# Fitting a helical minibinder to a STAS/SEC14 domain

The site on this STAS/SEC14 domain-containing protein, from an Anaerolineae bacterium, poses a mixed chemical problem. Oily helical side chains lie among arginines, a lysine and a glutamate, so a binder must cover a hydrophobic surface while accommodating the charges around it.

Target sequence: MPVSYKILDDRGSIFYWNFSGNWTKNEYIEQLHAAVNAYTKLATASDRVAIIMDLTNNARSNASLLTMFAPVRTRFGVNPSVVIVVGDLFSRSLAKTYVRINEGLPFPLYTAANLAEARLMVAEFQAARKNRVASQG

Starting binder, 75 residues: MSESTRELRELILEIADEAVDELDSEAEAEAVANGGDSGALSRYRAEIERRRRKIRDIAEDMLEEFEEEEEEENQ

The two are predicted to dock like this:
Amino acid sequence: MPVSYKILDDRGSIFYWNFSGNWTKNEYIEQLHAAVNAYTKLATASDRVAIIMDLTNNARSNASLLTMFAPVRTRFGVNPSVVIVVGDLFSRSLAKTYVRINEGLPFPLYTAANLAEARLMVAEFQAARKNRVASQG
Amino acid sequence: MSESTRELRELILEIADEAVDELDSEAEAEAVANGGDSGALSRYRAEIERRRRKIRDIAEDMLEEFEEEEEEENQ
């Protein structure tokens, strides 16, 4: 499937997206609807999810590529705590440019060179949130 | 200029154009709200033009950064 999502953890707090080849806007929107529906059914719906968008296998000539940012305006339907774009230098540069031009995003957006780095970053964000809650009481 | 740079430039300019379109919509809405006050509207328009140029400058900076980093990876 050229664009797909999966939930990486039992709590439903990490959504992983794969973008392969020349995916279309409609394929993305269909998967986004499915992802939002899956989120609303999870017991952790009050927790803000982390989103990883993996462009490692994405085609640079994809006419629909910029639609990957369309959910930012709707906060991905789930209001994420962090978004991480994974990919090569081209993909990371594109994401960084989007962030700099579109100041005031409702969530932080970072880049990573690979999935392992992205998962480490997510773990650090989730641990920091957990520590703040624990220290308060 | 590499093929990757040309491809990135096209996409970056598209991002910048979308952001400028949002600013133009904001300017139109403000003009409607401030009908008759030419001084305030002129200052507002000048600020919008400054933000447009900033967006375009960001796009150029990011492209230069990409070209520099691409050269480092190829060494």

All structures and binding effects here are model predictions, not experimental findings. Each design edits the binder and is compared with the parent, the best design so far. At the outset, the binder's first helix covers the target's Leu66, Phe90 and Leu94, while its second runs from the target's Glu103 to Leu89.

## The first helix and the hydrophobic patch

The first design combines Leu8Phe, Ala19Gly and Leu41Ala and is predicted to destabilize the complex. Phe8 keeps the leucine's contacts with the target's Phe90 and Leu94 and adds Ser93, while positions 19 and 41 contribute little directly. Salt bridges to the target's Arg100 appear, but binder Ile15 and Phe66 lose some packing. No single edit can be blamed.

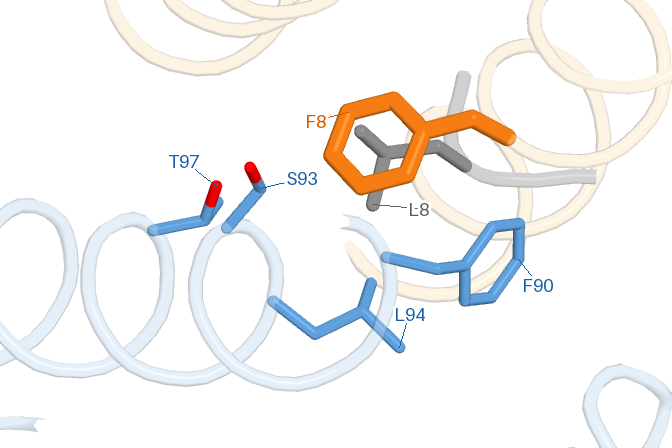
Leu8Phe beside the target's Phe90, Ser93, Leu94 and Thr97, with the old side chain gray, the new one orange and target residues blue. Each close-up shows one of several predicted models, with close polar atoms joined by dashes; the description keeps to bonds found in a majority of the models.

Leu8Ile, Glu22Leu and Glu70Ala together are computed to be very unfavorable. The binder cannot be placed reliably, so its new contacts are unknown. Leucine at 22 cannot keep the salt bridge to the target's Arg73, one possible cost.

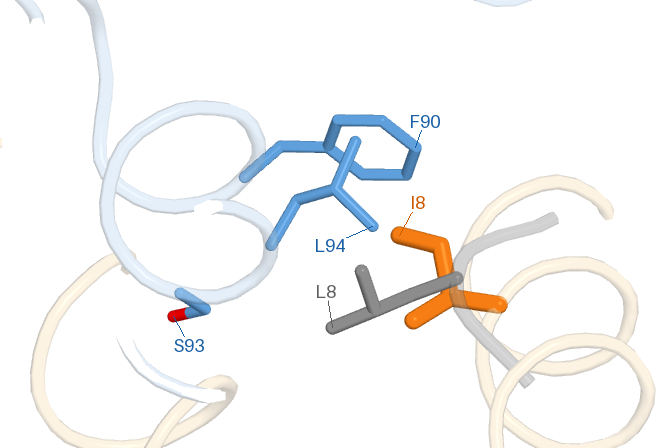
Leu8Ile overlaid on the parent's pose, near the target's Phe90, Ser93 and Leu94.

With Ser4Ala, Glu7Ser and Ile55Met, the design is predicted to be strongly destabilized. Alanine lacks the hydroxyl of Ser4, and the hydrogen bond to the target's Arg60 disappears. Ser7 and Met55 still touch the target's Phe90 and Ile101, respectively, though perhaps with a poorer fit.

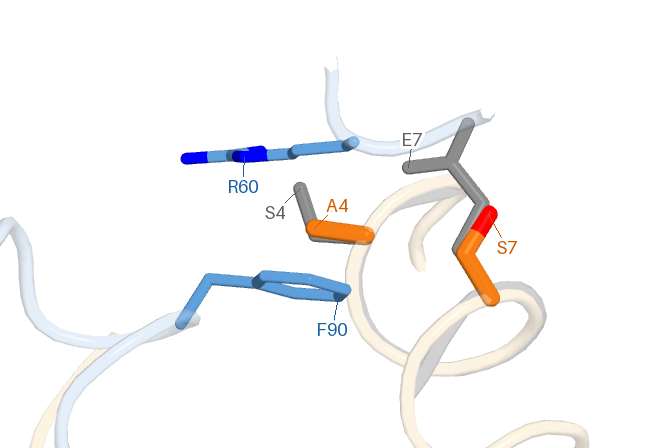
Glu7Ser and Ser4Ala with the target's Arg60 and Phe90.

Ile12Thr, Ile15Lys and Glu73Phe are jointly predicted to be very harmful, leaving no dependable pose. In the parent, Ile15 nestles among the target's Leu66, Leu94, Tyr98 and Ile101, where burying a lysine's charge would probably be costly.

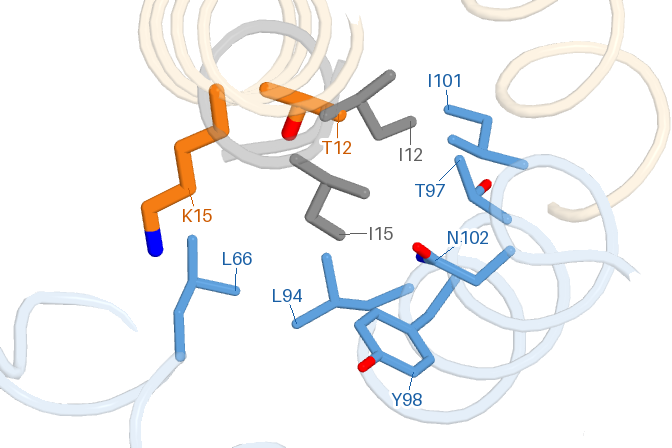
Ile15Lys and Ile12Thr on the parent's pose, near the target's Leu66, Leu94, Thr97, Tyr98 and Ile101.

The combination of Glu7His, Ile12Gly and Ile55Val is computed to be highly unfavorable, and its placement is uncertain. Glycine removes the side chain that rests on the target's Thr97 and tends to weaken helices. Valine offers the target's Ile101 less surface.

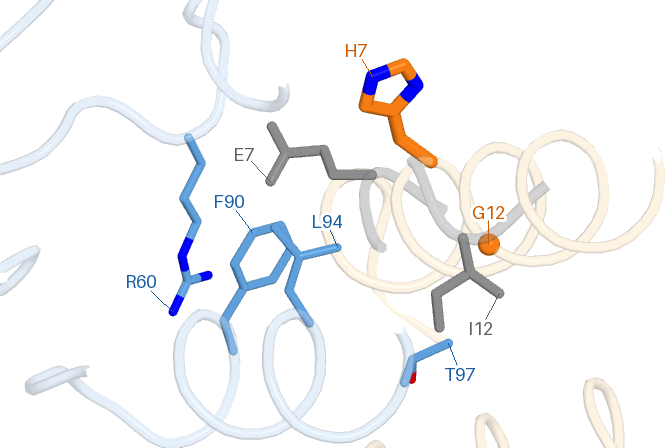
Ile12Gly and Glu7His on the parent's pose, beside the target's Arg60, Phe90, Leu94 and Thr97.

## Packing across both helices

Ala16Tyr, Phe66Trp and Glu70Arg are predicted to destabilize the complex greatly. Binder Phe66 normally lies against the target's Leu89, Phe90 and Ser93, whereas positions 16 and 70 only graze the surface. Tryptophan may be too bulky, but there is no trustworthy pose to check.

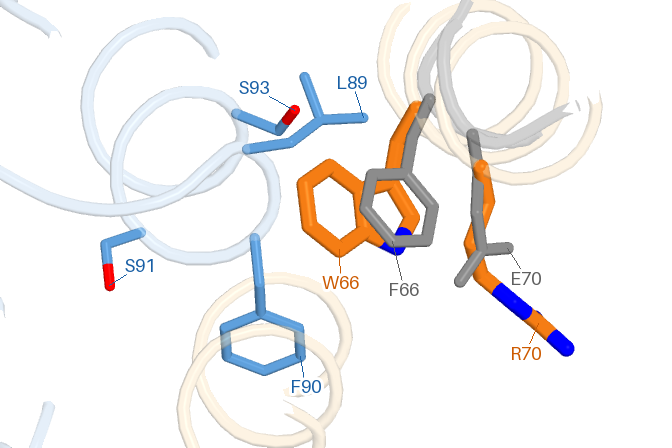
Phe66Trp and Glu70Arg on the parent's pose, near the target's Leu89, Phe90 and Ser93.

Ile15Tyr alone is predicted to be very harmful. Tyrosine retains the target's Leu66, Tyr98 and Ile101 and hydrogen-bonds to Asn102, but loses Leu94. The site seems to suit a compact aliphatic group better than a long ring, even one that adds a hydrogen bond.

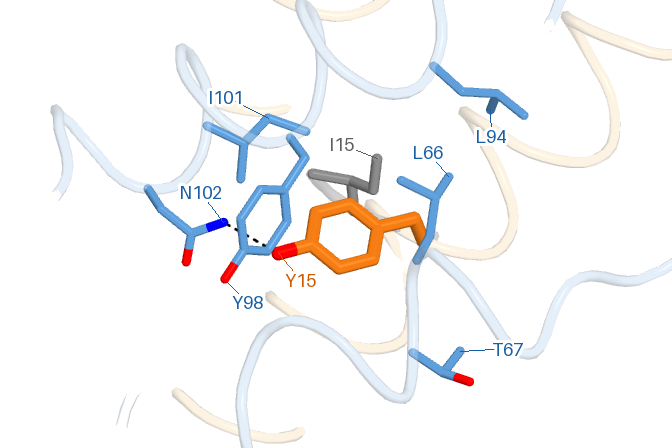
Ile15Tyr among the target's Leu66, Leu94, Tyr98, Ile101 and Asn102.

For Glu14Met, Glu22Ala and Glu69Val, the computed effect is strongly unfavorable, with no clear binding arrangement. The original glutamates contact the target's Leu66, Arg73 and Leu89, respectively. The Arg73 salt bridge is again sacrificed, though the other edits may matter too.

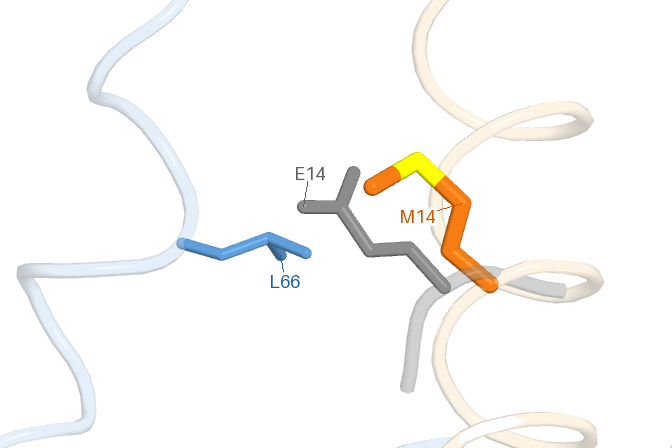
Glu14Met on the parent's pose, next to the target's Leu66.

## Around the target's Phe90

Glu7Leu is predicted to stabilize the complex. Glutamate touches only the target's Phe90, while leucine also packs against Arg60 and Ser61. A hydrocarbon side chain is plausibly a better neighbor for the aromatic ring than a carboxylate. This design becomes the parent.

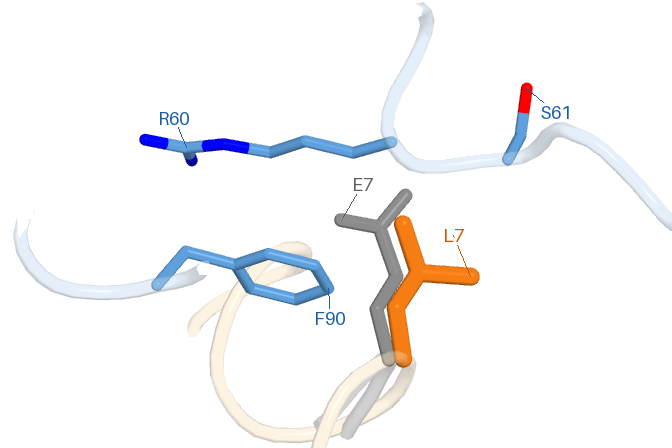
Glu7Leu with the target's Arg60, Ser61 and Phe90.

On its own, Phe66Met is computed to be very unfavorable, and the binder has no reliable placement. Methionine is hydrophobic but flexible, so it probably cannot reproduce the flat surface that phenylalanine presents to the target's Leu89, Phe90 and Ser93.

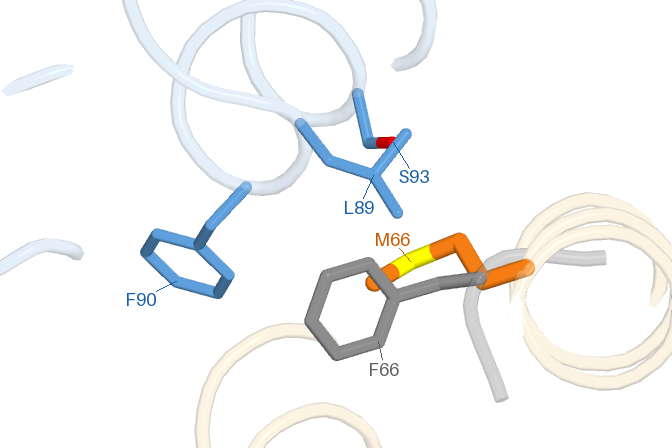
Phe66Met beside the target's Leu89, Phe90 and Ser93.

A design carrying Leu11Phe, Ala16Tyr and Glu70Trp is predicted to be much less stable. Phe11 keeps the target's Phe90 and Leu94 but trades Leu66 for Ser61 and Asn62. Tyr16 finds no lasting partner, and Trp70 reaches the target's Leu89 as binder Glu73 loses it. The added bulk seems mainly to rearrange the packing.

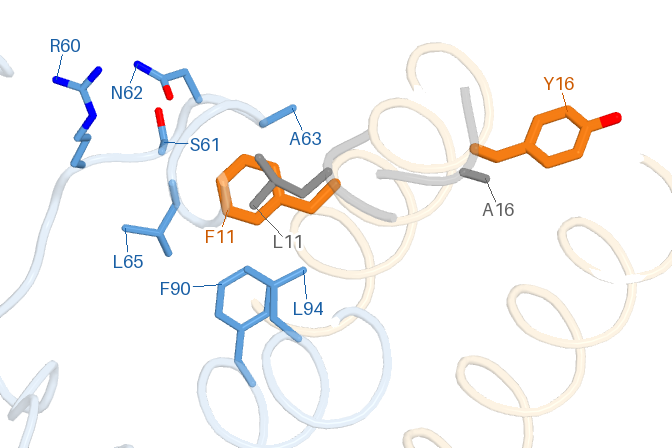
Leu11Phe and Ala16Tyr with the target's Ser61, Asn62, Phe90 and Leu94.

## The charged rim and the adjoining core

Glu14Arg, Tyr44Ile and Lys54Arg are together predicted to be helpful. Arg54 preserves the lysine's salt bridge to the target's Glu103, packs against that residue and hydrogen-bonds to the backbone of Arg100, as its broad guanidinium group allows. Arg14 still touches the target's Leu66, and position 44 remains outside the interface. The credit cannot be divided, and all three edits enter the new parent.

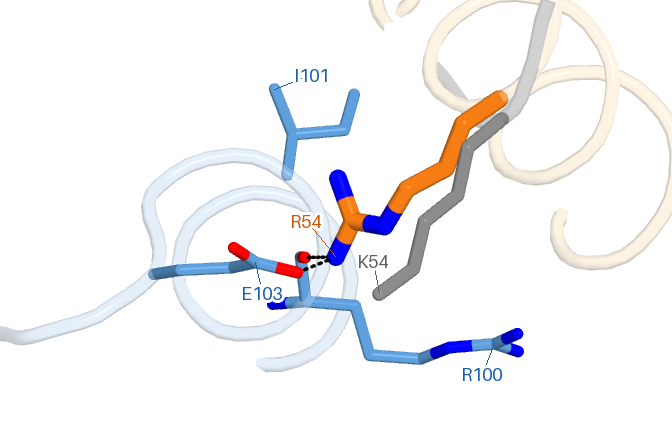
Lys54Arg near the target's Arg100, Ile101 and Glu103.

Leu11His is predicted to be harmless, with no clear gain, so the parent stays. Histidine keeps the target's Phe90 and Leu94, exchanges Leu66 for Leu65 and hydrogen-bonds to the Arg60 backbone. That bond may offset the added polarity and the loss of the parent's salt bridge between binder Glu65 and the target's Arg100.

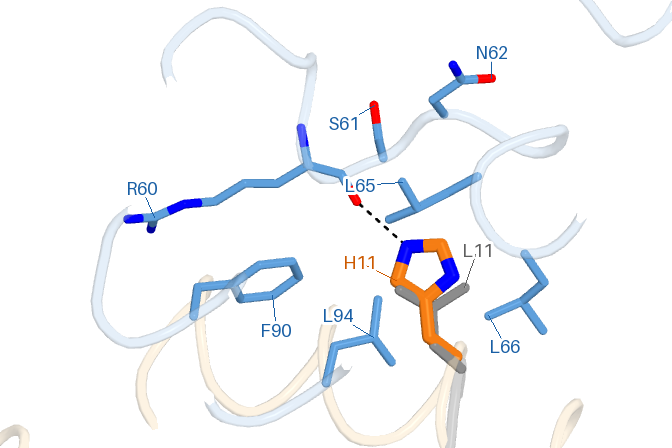
Leu11His among the target's Arg60, Leu65, Leu66, Phe90 and Leu94.

Leu7Val, Ile15Phe and Glu65Trp are predicted to destabilize the complex severely, leaving the pose unresolved. The edits shorten position 7, put another ring at 15 and remove an acidic partner of the target's Arg100. Any of these could contribute.

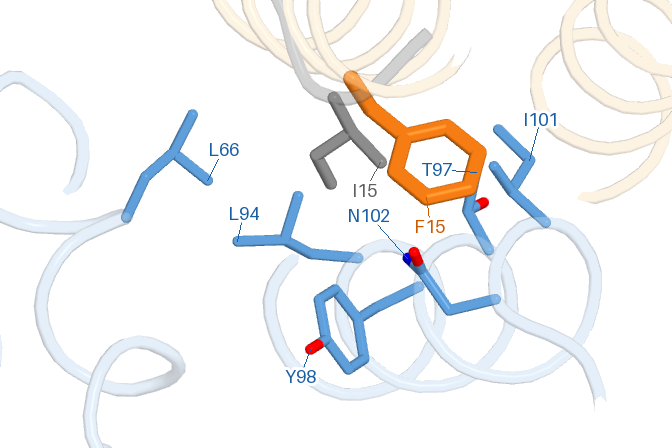
Ile15Phe on the parent's pose, among the target's Leu66, Leu94, Tyr98 and Ile101.

Combining Leu11Glu, Leu41Pro and Arg54Lys is computed to be highly unfavorable. Glu11 holds the target's Leu94 but loses Leu66 and Phe90, and Lys54 keeps only its salt bridge to the target's Glu103. Pro41 makes no steady contact but may disrupt the second helix.

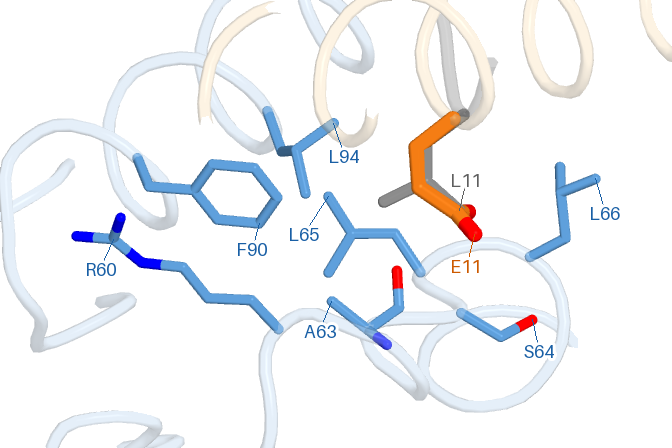
Leu11Glu near the target's Arg60, Leu66, Phe90 and Leu94.

## The flanks by the target's Arg60 and Arg100

Leu7Ile is predicted to leave stability about unchanged and is not retained. Isoleucine touches the target's Phe90 but loses Arg60 and Ser61. This suggests that the earlier gain owes more to a sizable aliphatic group beside the ring than to those extra contacts.

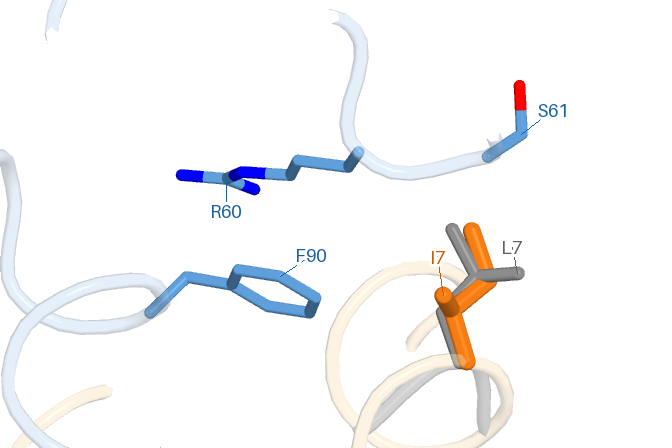
Leu7Ile with the target's Arg60, Ser61 and Phe90.

Asp61Glu is computed to be neutral, and the parent stands. The longer acid forms a salt bridge with the target's Arg100, which aspartate hardly reaches. However, binder Glu65 loses its own bridge, and Arg54 loses its backbone hydrogen bond and packing, so the changes appear to cancel.

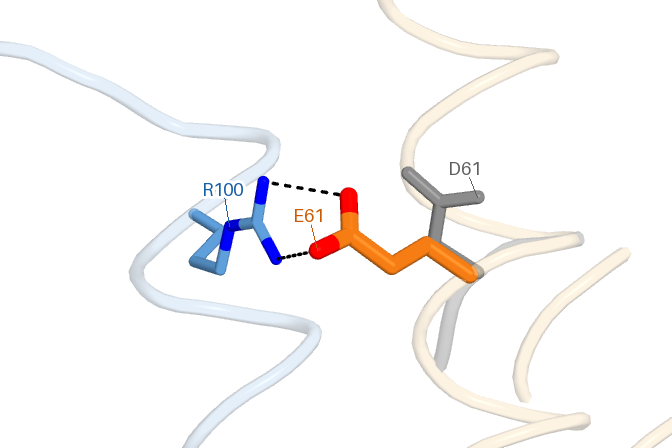
Asp61Glu beside the target's Arg100.

Ile58Glu is predicted to be harmful. Isoleucine packs against the target's Arg100 and Ile101, whereas glutamate gains a salt bridge to the former and loses the latter. The hydrophobic contact is apparently worth more than the charge pair.

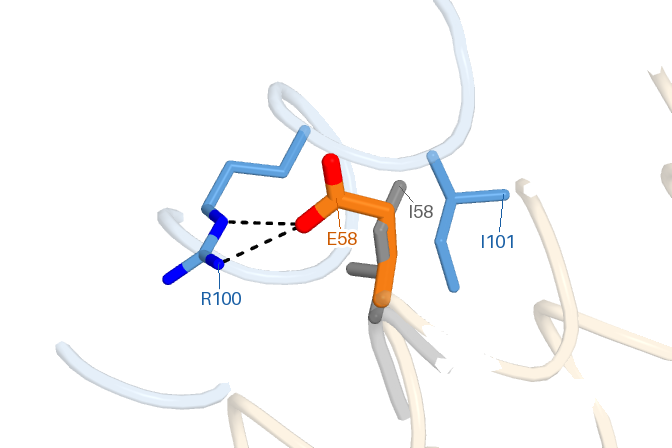
Ile58Glu with the target's Arg100 and Ile101.

Ser4Lys, Leu7Gly and Ile15Phe are computed to be very unfavorable as a set, with no credible pose. Lysine may repel the target's Arg60, glycine leaves no side chain to cover its Phe90, and position 15 again carries a ring.

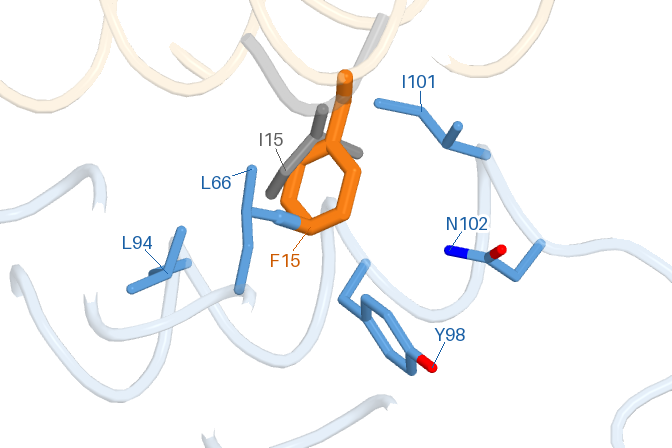
Ile15Phe on the parent's pose, near the target's Leu66, Tyr98, Ile101 and Asn102.

## What this target wants from a binder

The best design carries Glu7Leu, Glu14Arg, Tyr44Ile and Lys54Arg. Its interface is modelled with confidence, and it is predicted to form a more stable complex than the starting binder.

Its sequence: MSESTRLLRELILRIADEAVDELDSEAEAEAVANGGDSGALSRIRAEIERRRRRIRDIAEDMLEEFEEEEEEENQ

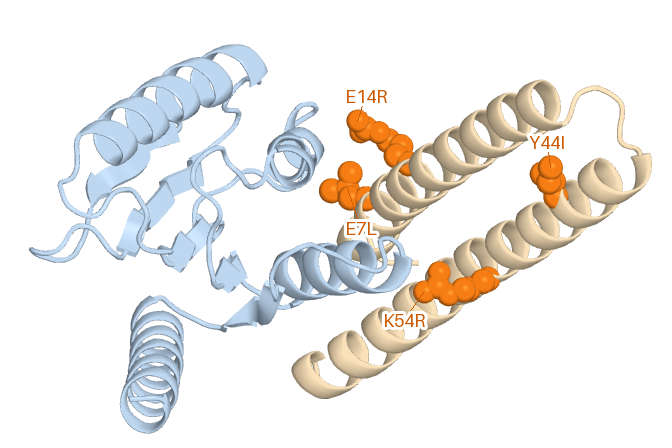
The whole complex, with the target pale blue, the binder pale orange and side chains that differ from the start as orange spheres.

The predictions favor an aliphatic first-helix face, with leucine or isoleucine at binder position 7 against the target's Phe90, supported by Leu8, Leu11, Ile12 and Ile15. Position 11 also tolerates histidine. On the second helix, they favor Ile58 against the target's Ile101 and Phe66 against its Leu89 and Phe90. Binder Ile55 and Met62 complete that face, though neither is tested alone.

At the rim, the favored design pairs binder Ser4, Glu22, Arg54 and Glu65 with the target's Arg60, Arg73, Glu103 and Arg100, respectively. Evidence for these pairings comes mostly from combined edits.

The predictions argue most clearly against tyrosine at binder position 15, glutamate at 58 and methionine at 66, and more tentatively against other rings or charges at 15. On this surface, a new hydrogen bond or salt bridge is not expected to help if it displaces well-fitted hydrophobic packing.